# Reading a minibinder interface on a Haloarcula tRNA deaminase

The target is tRNA(adenine(34)) deaminase from Haloarcula, or possibly one domain of it: MPMSEFDEFDHETHIQRAFELARTAVDRGDRPFGSVLVRDNEVVMEASNRVLTESDVRRHPELQLAHRAMQEFDPDERAETVMYTSTEPCPMCAGGLRYAGLGRVVYSVGSDEMGEFSGHEESVRSGEILAGITDVAGPICHEEGLAIHEDFDW

The starting design is a 78-residue minibinder: HNYITKDEAEEVARDYLRDNGYDPDALVELFYNEDPNRDMMVWLALVYFKRGWLKFTLKIVIDLDGNVLEALEFPVHY

Co-folded model of the target and the binder:
Amino acid sequence: MPMSEFDEFDHETHIQRAFELARTAVDRGDRPFGSVLVRDNEVVMEASNRVLTESDVRRHPELQLAHRAMQEFDPDERAETVMYTSTEPCPMCAGGLRYAGLGRVVYSVGSDEMGEFSGHEESVRSGEILAGITDVAGPICHEEGLAIHEDFDW
Amino acid sequence: HNYITKDEAEEVARDYLRDNGYDPDALVELFYNEDPNRDMMVWLALVYFKRGWLKFTLKIVIDLDGNVLEALEFPVHY
């Protein structure tokens, strides 16, 4: 799929779904992170953070979706898929995404902004890890995305 | 069968805190959830605390009879 077709997707609608998933995670007792996979401008998979409720550090939504996409979609389908995620993938998740071969990752809140909330400054950006594999774009809808973290009791 | 209430589950969590060297007055949130690892409903207690300037969450899983099934610390990390 030409990269210009991703630019025609309804970015605001998809990132807002990721925000809803982040809030659902909080209601369950997990931290506020949500992600969706979109192909042909339609959501084909969703996940929210489940690290605390499942006692499993791997249960970031981005890594969940990377894993499931590799199980369920062939490489061409994955290359035509865009992830919309409330927060830029951390190094663990970006490492997993490197194997999934998604066309693009679009984030709202950058990982370099998370130190204020988590107390841990991220020094390696997802775009560096994914260079040559997956396009990384953001921020989008930044004020709304940031509000989720400002409202959460970090 | 009479399952414990939310207030009783909170007291179980606070007893755990006392018995294990945590601040028994720490902020505790309680959730009534299905435990995906045990195929049962549980009380999930999340306890927020600091060690120095680092933030942590203690997860305590409590069954409907008031038994602590699991307690794990997670550092705050996104």

The site spans target residues Val26 to Arg31, Val51 to His60, Glu116 to His120 and Phe152 to Trp154. The binder meets these helices and loops with four strands and their adjoining loops. Structures and binding outcomes here are all computed, and none has been measured.

Every substitution is in the binder. Each mutant is built on and compared with the current lead, initially the starting design.

## 1. Tyr48Asn

Provided Tyr48Asn is present, the binder's hold is predicted to tighten greatly. On strand 2, Tyr48 has no steady partner, whereas Asn48 hydrogen-bonds to the backbone of target Asp153. The short amide probably fits where the ring cannot. Binder Lys55 releases target Trp154, and binder Thr57 settles against target Leu52. This mutant becomes the current lead.

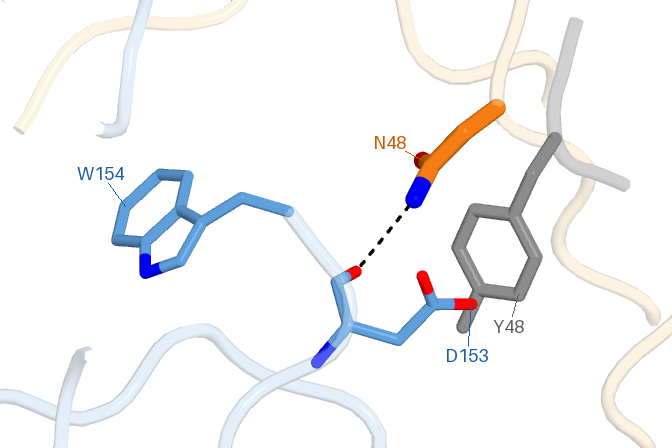
Tyr48Asn, with the old side chain in gray, the new one in orange, and target Asp153 and Trp154 in blue. In every panel, a dashed line is a polar contact in that particular model; the text follows the consensus of the predictions, so the two can differ.

## 2. Phe31Tyr and Thr57Glu

All told, the Phe31Tyr, Thr57Glu mutant is predicted to bind far more weakly. In the current lead, Phe31 on strand 1 lies against target Asp27, Arg28 and Gly29, while Thr57 on strand 3 hydrogen-bonds to target Arg31. The mutant cannot be placed reliably, so its contacts offer no explanation. Neither substitution is kept.

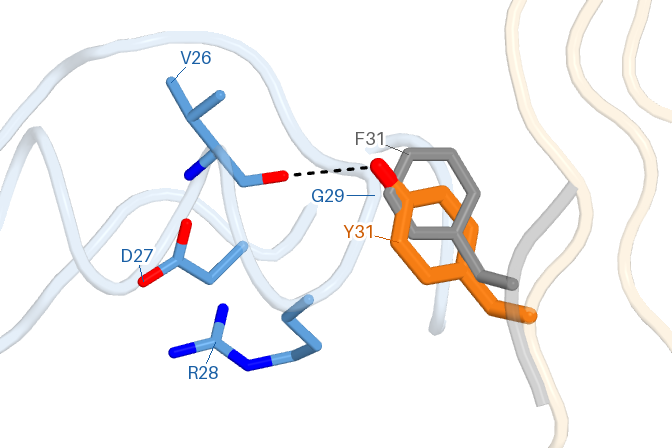
Phe31Tyr beside target Val26, Asp27, Arg28 and Gly29.

## 3. Asn48Leu and His77Asn

The short version for Asn48Leu with His77Asn: worse predicted binding. Leu48 still touches target Asp153, but its hydrocarbon side chain cannot hydrogen-bond. Binder loop position 77 only grazes the target before and after, making the lost bond the likelier cause, though this pair cannot prove it. The current lead stands.

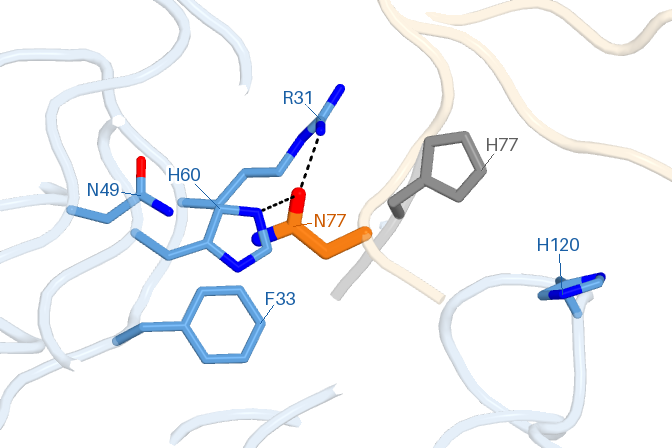
His77Asn near target Arg31, His60 and His120.

## 4. Asn37Tyr and Val76Ala

For binding, Asn37Tyr with Val76Ala is computed to be beneficial. Both sit in loops. Tyr37 preserves the hydrogen bond to the backbone of target Glu54 and adds packing against that residue. Ala76 still rests on target Ser118 and Trp154, and the binder backbone at 74 and 76 now bonds to target Arg31, although binder Glu70 loses its bond to target Ser55. Either substitution could be responsible, and both are carried forward.

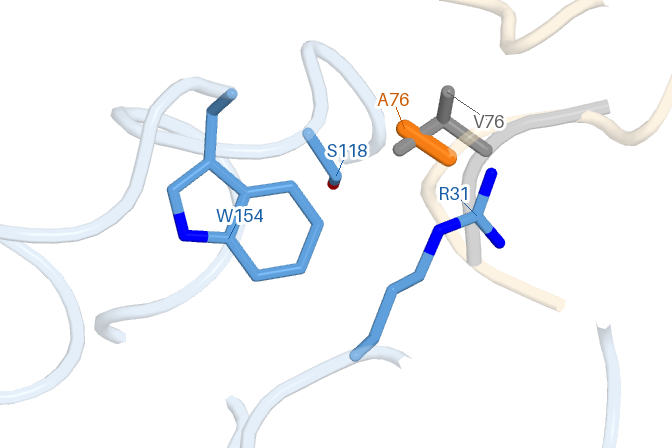
Val76Ala with target Arg31, Ser118 and Trp154.

## 5. Asn48Leu and Phe74Tyr

Asn48Leu plus Phe74Tyr is predicted to be strongly unfavorable. Leu48 again forfeits the bond to target Asp153. On strand 4, Tyr74 keeps phenylalanine's contacts with target Leu52 and Ser55 and adds Val51, but binder Lys59 loses its bond to the backbone of target Thr53. The extra packing apparently cannot repay these losses, and the pair is dropped.

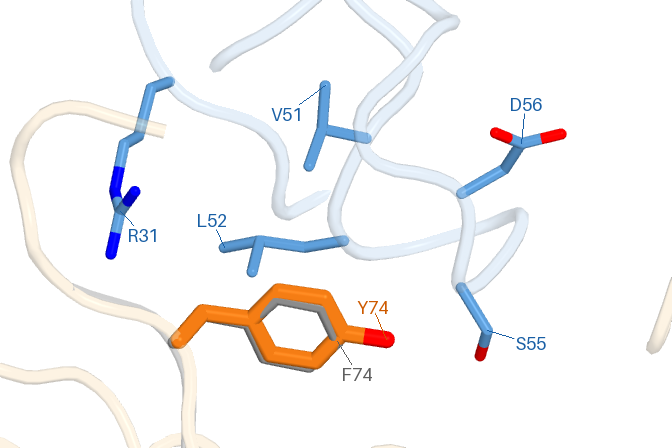
Phe74Tyr among target Arg31, Val51, Leu52 and Ser55.

## 6. Lys59Ile

With Lys59Ile present, the binder's hold is expected to loosen sharply. From strand 3, Lys59 hydrogen-bonds to target Ser55 and the backbones of target Leu52 and Thr53, while also leaning on Leu52. Lysine's flexible chain and charged tip suit the carbonyls exposed at a helix end. Isoleucine has neither the reach nor the donor, which may explain why no dependable complex emerges. Lys59 stays.

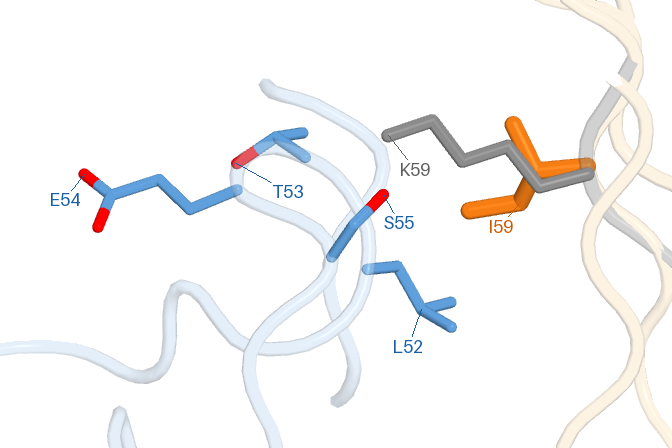
Lys59Ile laid onto the earlier design's pose, with target Leu52 through Ser55.

## 7. Asn33Met, Asn48Ala and Lys59Phe

Overall, the Asn33Met, Asn48Ala, Lys59Phe mutant is modelled as binding far more weakly. All three original side chains hydrogen-bond to target backbone, with strand 1's Asn33 reaching target Arg28. None of the replacements can donate such a bond. That is a plausible cause, but the mutant's placement is uncertain and the effects cannot be separated. It is set aside.

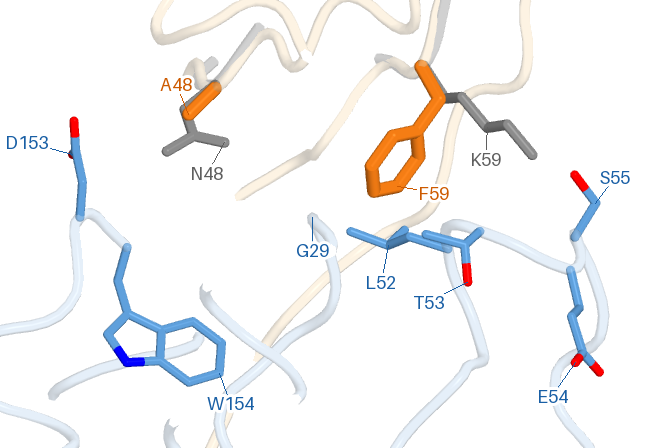
Lys59Phe and Asn48Ala laid onto the earlier design's pose, near target Leu52 through Ser55, Asp153 and Trp154.

## 8. Trp53Arg, Ala76Gln and Tyr78Val

In brief, for Trp53Arg, Ala76Gln and Tyr78Val: better predicted binding. All are loop positions. Trp53 only brushes target Gly119, and Arg53 finds no lasting partner. Gln76 adds packing against target Arg31. Val78, like the tyrosine, touches target Val57 and bonds through its backbone to target His60. Binder Glu70 also regains target Ser55. No single substitution can take the credit here, and all three join the current lead.

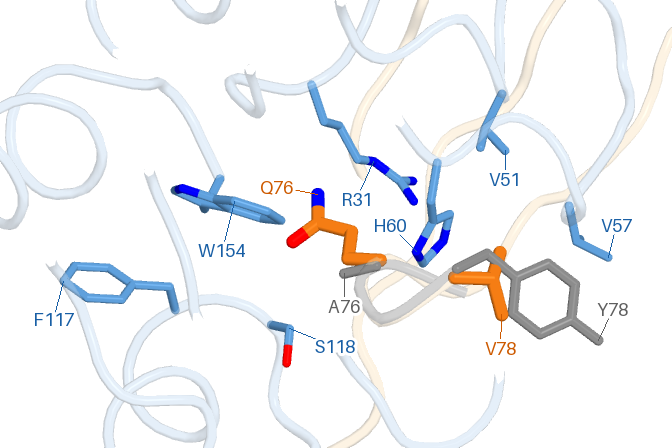
Ala76Gln and Tyr78Val with target Arg31, Val57, His60, Ser118 and Trp154.

## 9. Leu27Tyr and Phe74Glu

For binding, Leu27Tyr with Phe74Glu is predicted to be harmful. Binder loop position 27 only skims target Asp153 either way. Glu74 still contacts target Leu52 but loses Ser55, and the hydrogen bonds from binder Glu70 and Val78 disappear. A carboxylate is probably a poor replacement for a ring beside a leucine. The current lead is unchanged.

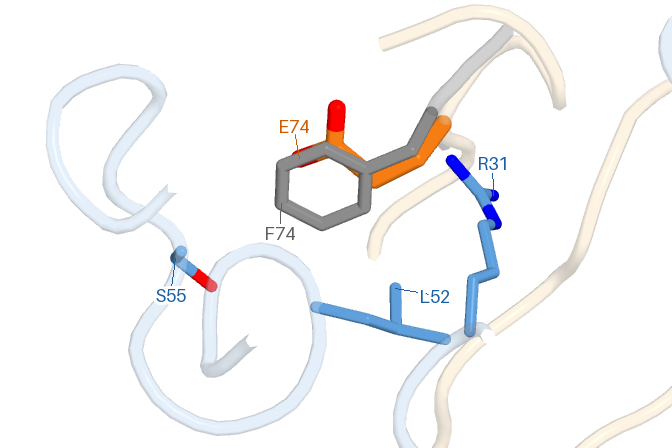
Phe74Glu beside target Arg31, Leu52 and Ser55.

## 10. Asn33Trp and Phe74Tyr

Asn33Trp plus Phe74Tyr is computed to be highly unfavorable. A bulky indole replaces the small amide bonded to the backbone of target Arg28, and the ring over target Leu52 gains a hydroxyl. No trustworthy arrangement results. Tyr74 has now appeared in two large declines, though never alone, so it remains only a suspect. Neither substitution is retained.

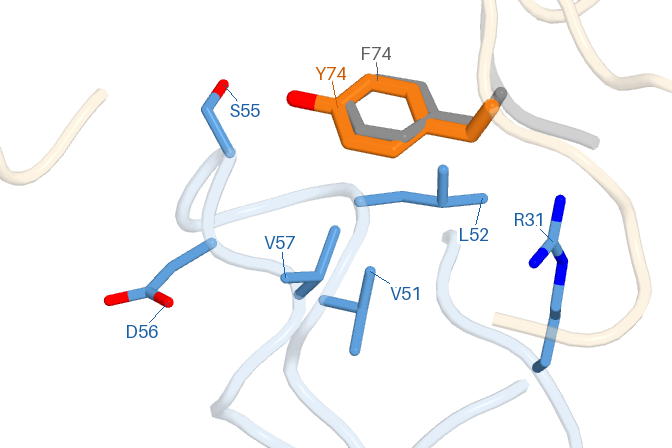
Phe74Tyr with target Arg31, Val51, Leu52 and Ser55 through Val57.

## 11. Val78Tyr

Once Val78Tyr is present, the predicted hold loosens. Yet Tyr78 trades target Val57 for a broad patch of target Phe33, Thr87, Cys90, Ser111, Met114 and Glu122. Meanwhile, the backbone bond to target Arg31 shifts from binder Gln76 to His77. Seating the ring may strain the binder's tail, but the contacts alone do not explain the decline. This single substitution supports valine over tyrosine, and Val78 stays.

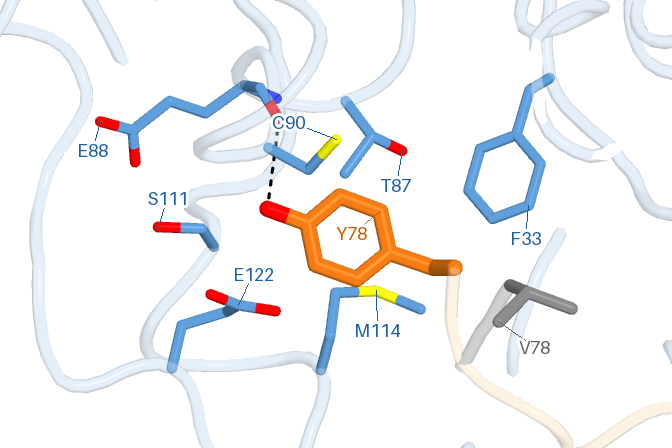
Val78Tyr, with the old binder laid onto the new pose, among target Phe33, Thr87, Cys90, Ser111, Met114 and Glu122.

## 12. Leu46Asn, Phe74Gln and Gln76Glu

All told, the Leu46Asn, Phe74Gln, Gln76Glu mutant is expected to bind much more weakly. In the current lead, Leu46 on strand 2 covers target Gly29, Phe74 covers target Leu52 and Ser55, and Gln76 nestles among target Arg31, Ser118 and Trp154. Making two hydrophobic residues polar while adding a charge may undo this packing, though no reliable structure confirms it. The mutant is dropped.

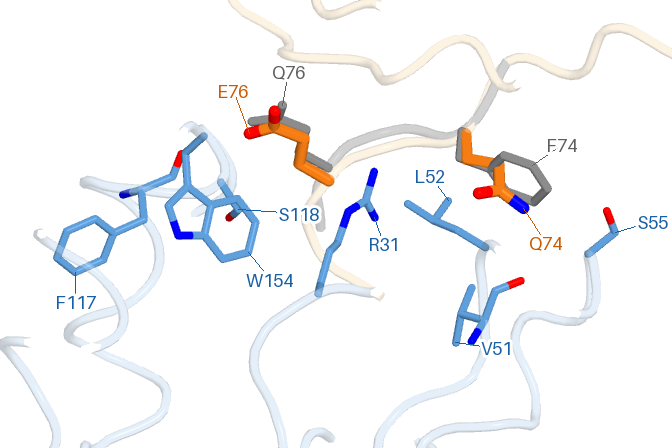
Phe74Gln and Gln76Glu laid onto the earlier design's pose, near target Arg31, Leu52, Ser55, Ser118 and Trp154.

## 13. Lys59Tyr and Val78Leu

The short version for Lys59Tyr with Val78Leu: far worse predicted binding. A rigid phenol is unlikely to reproduce lysine's bonds to target Leu52, Thr53 and Ser55, and Leu78 adds bulk where valine meets target Val57. The binding geometry is unresolved, but mutant 6 suggests that losing lysine could be enough. The current lead remains.

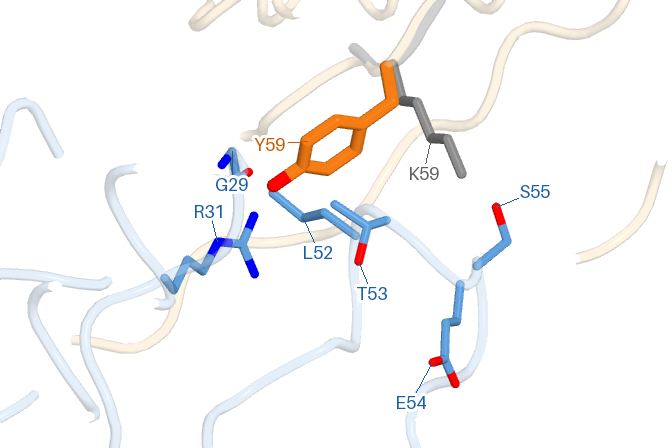
Lys59Tyr laid onto the earlier design's pose, with target Gly29, Arg31 and Leu52 through Ser55.

## 14. Glu29Arg and Gln76Ala

For binding, Glu29Arg with Gln76Ala is modelled as beneficial. Glu29 on strand 1 puts a negative charge close to target Asp153. Arg29 removes that pairing while making only glancing contact with target Phe152 and Asp153. Ala76 gives up packing against target Arg31 but keeps its backbone bond there. Relief of repulsion is a reasonable inference, although neither substitution is tested alone. Both enter the current lead.

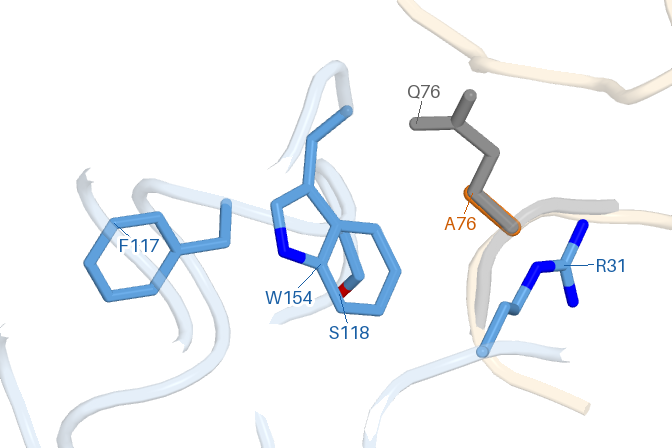
Gln76Ala beside target Arg31, Phe117, Ser118 and Trp154.

## 15. Lys59His and Ala76Thr

Lys59His plus Ala76Thr is predicted to be very unfavorable. His59 still bonds to and touches target Leu52 but loses Thr53 and Ser55. Thr76 exchanges its backbone bond to target Arg31 for packing there and a bond to the backbone of target Ser118. The thinner network at binder position 59 fits the earlier lysine replacements, though threonine may contribute. Neither is kept.

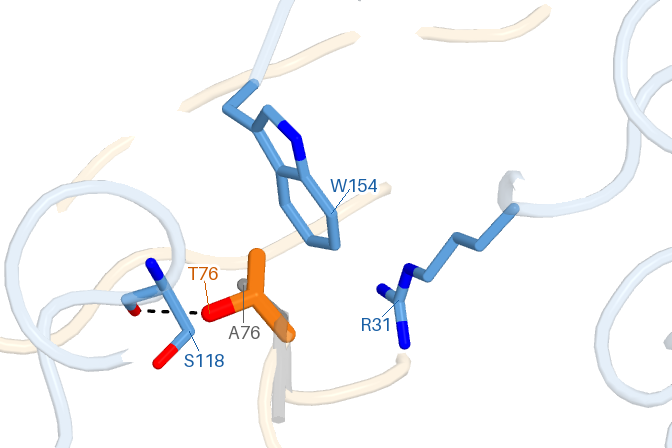
Ala76Thr with target Arg31, Ser118 and Trp154.

## 16. Phe31Ser and Asn48Val

With Phe31Ser and Asn48Val present, the binder's hold is expected to loosen. Ser31 scarcely reaches target Arg28, where the ring covers Asp27 through Gly29. Val48 touches target Trp154 but loses the bond to Asp153. New contacts from binder Arg53 and Leu54 around target Gly119 and His120 seem insufficient to compensate, and the current lead stands.

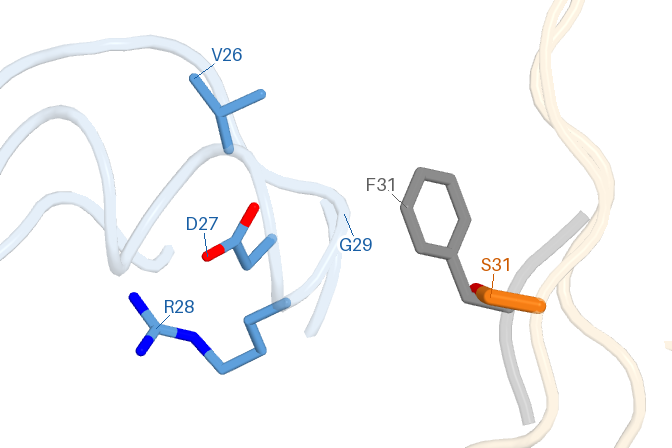
Phe31Ser next to target Val26 through Gly29.

## What this target wants from a binder

The best design is mutant 14, which carries Glu29Arg, Asn37Tyr, Tyr48Asn, Trp53Arg, Val76Ala and Tyr78Val. It is predicted to bind far better than the start, through a confidently modelled interface.

Its sequence is: HNYITKDEAEEVARDYLRDNGYDPDALVRLFYNEDPYRDMMVWLALVNFKRGRLKFTLKIVIDLDGNVLEALEFPAHV

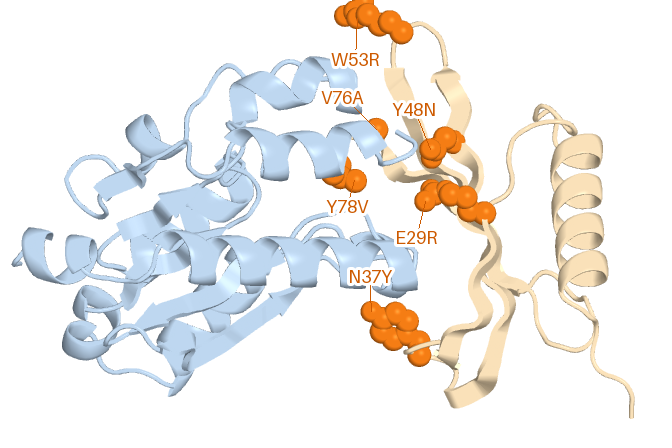
The whole final complex, with the target pale blue, the binder pale orange and side chains that differ from the start as orange spheres.

The predictions favor side chains that donate hydrogen bonds to the target's backbone. The clearest cases are binder Lys59, facing target Leu52 and Thr53, and binder Asn48, facing target Asp153. Each is supported by a single substitution. Binder Asn33 and Tyr37 make similar bonds, though their evidence comes from combined changes.

Around these bonds, the predictions favor hydrophobic cover: binder Phe31 and Leu46 around target Gly29, and binder Phe74 over target Leu52, again judged from combinations. In the binder's tail, alanine suffices at 76, where the backbone engages target Arg31, and valine is preferred to tyrosine at 78.

The predictions argue against replacing binder Lys59 or Asn48 and, more tentatively, against making the hydrophobic positions polar or placing an acid near target Asp153. They also caution against adding bulk just to gain contacts, since binder Tyr78 touches more of the target than Val78 yet is predicted to bind more weakly.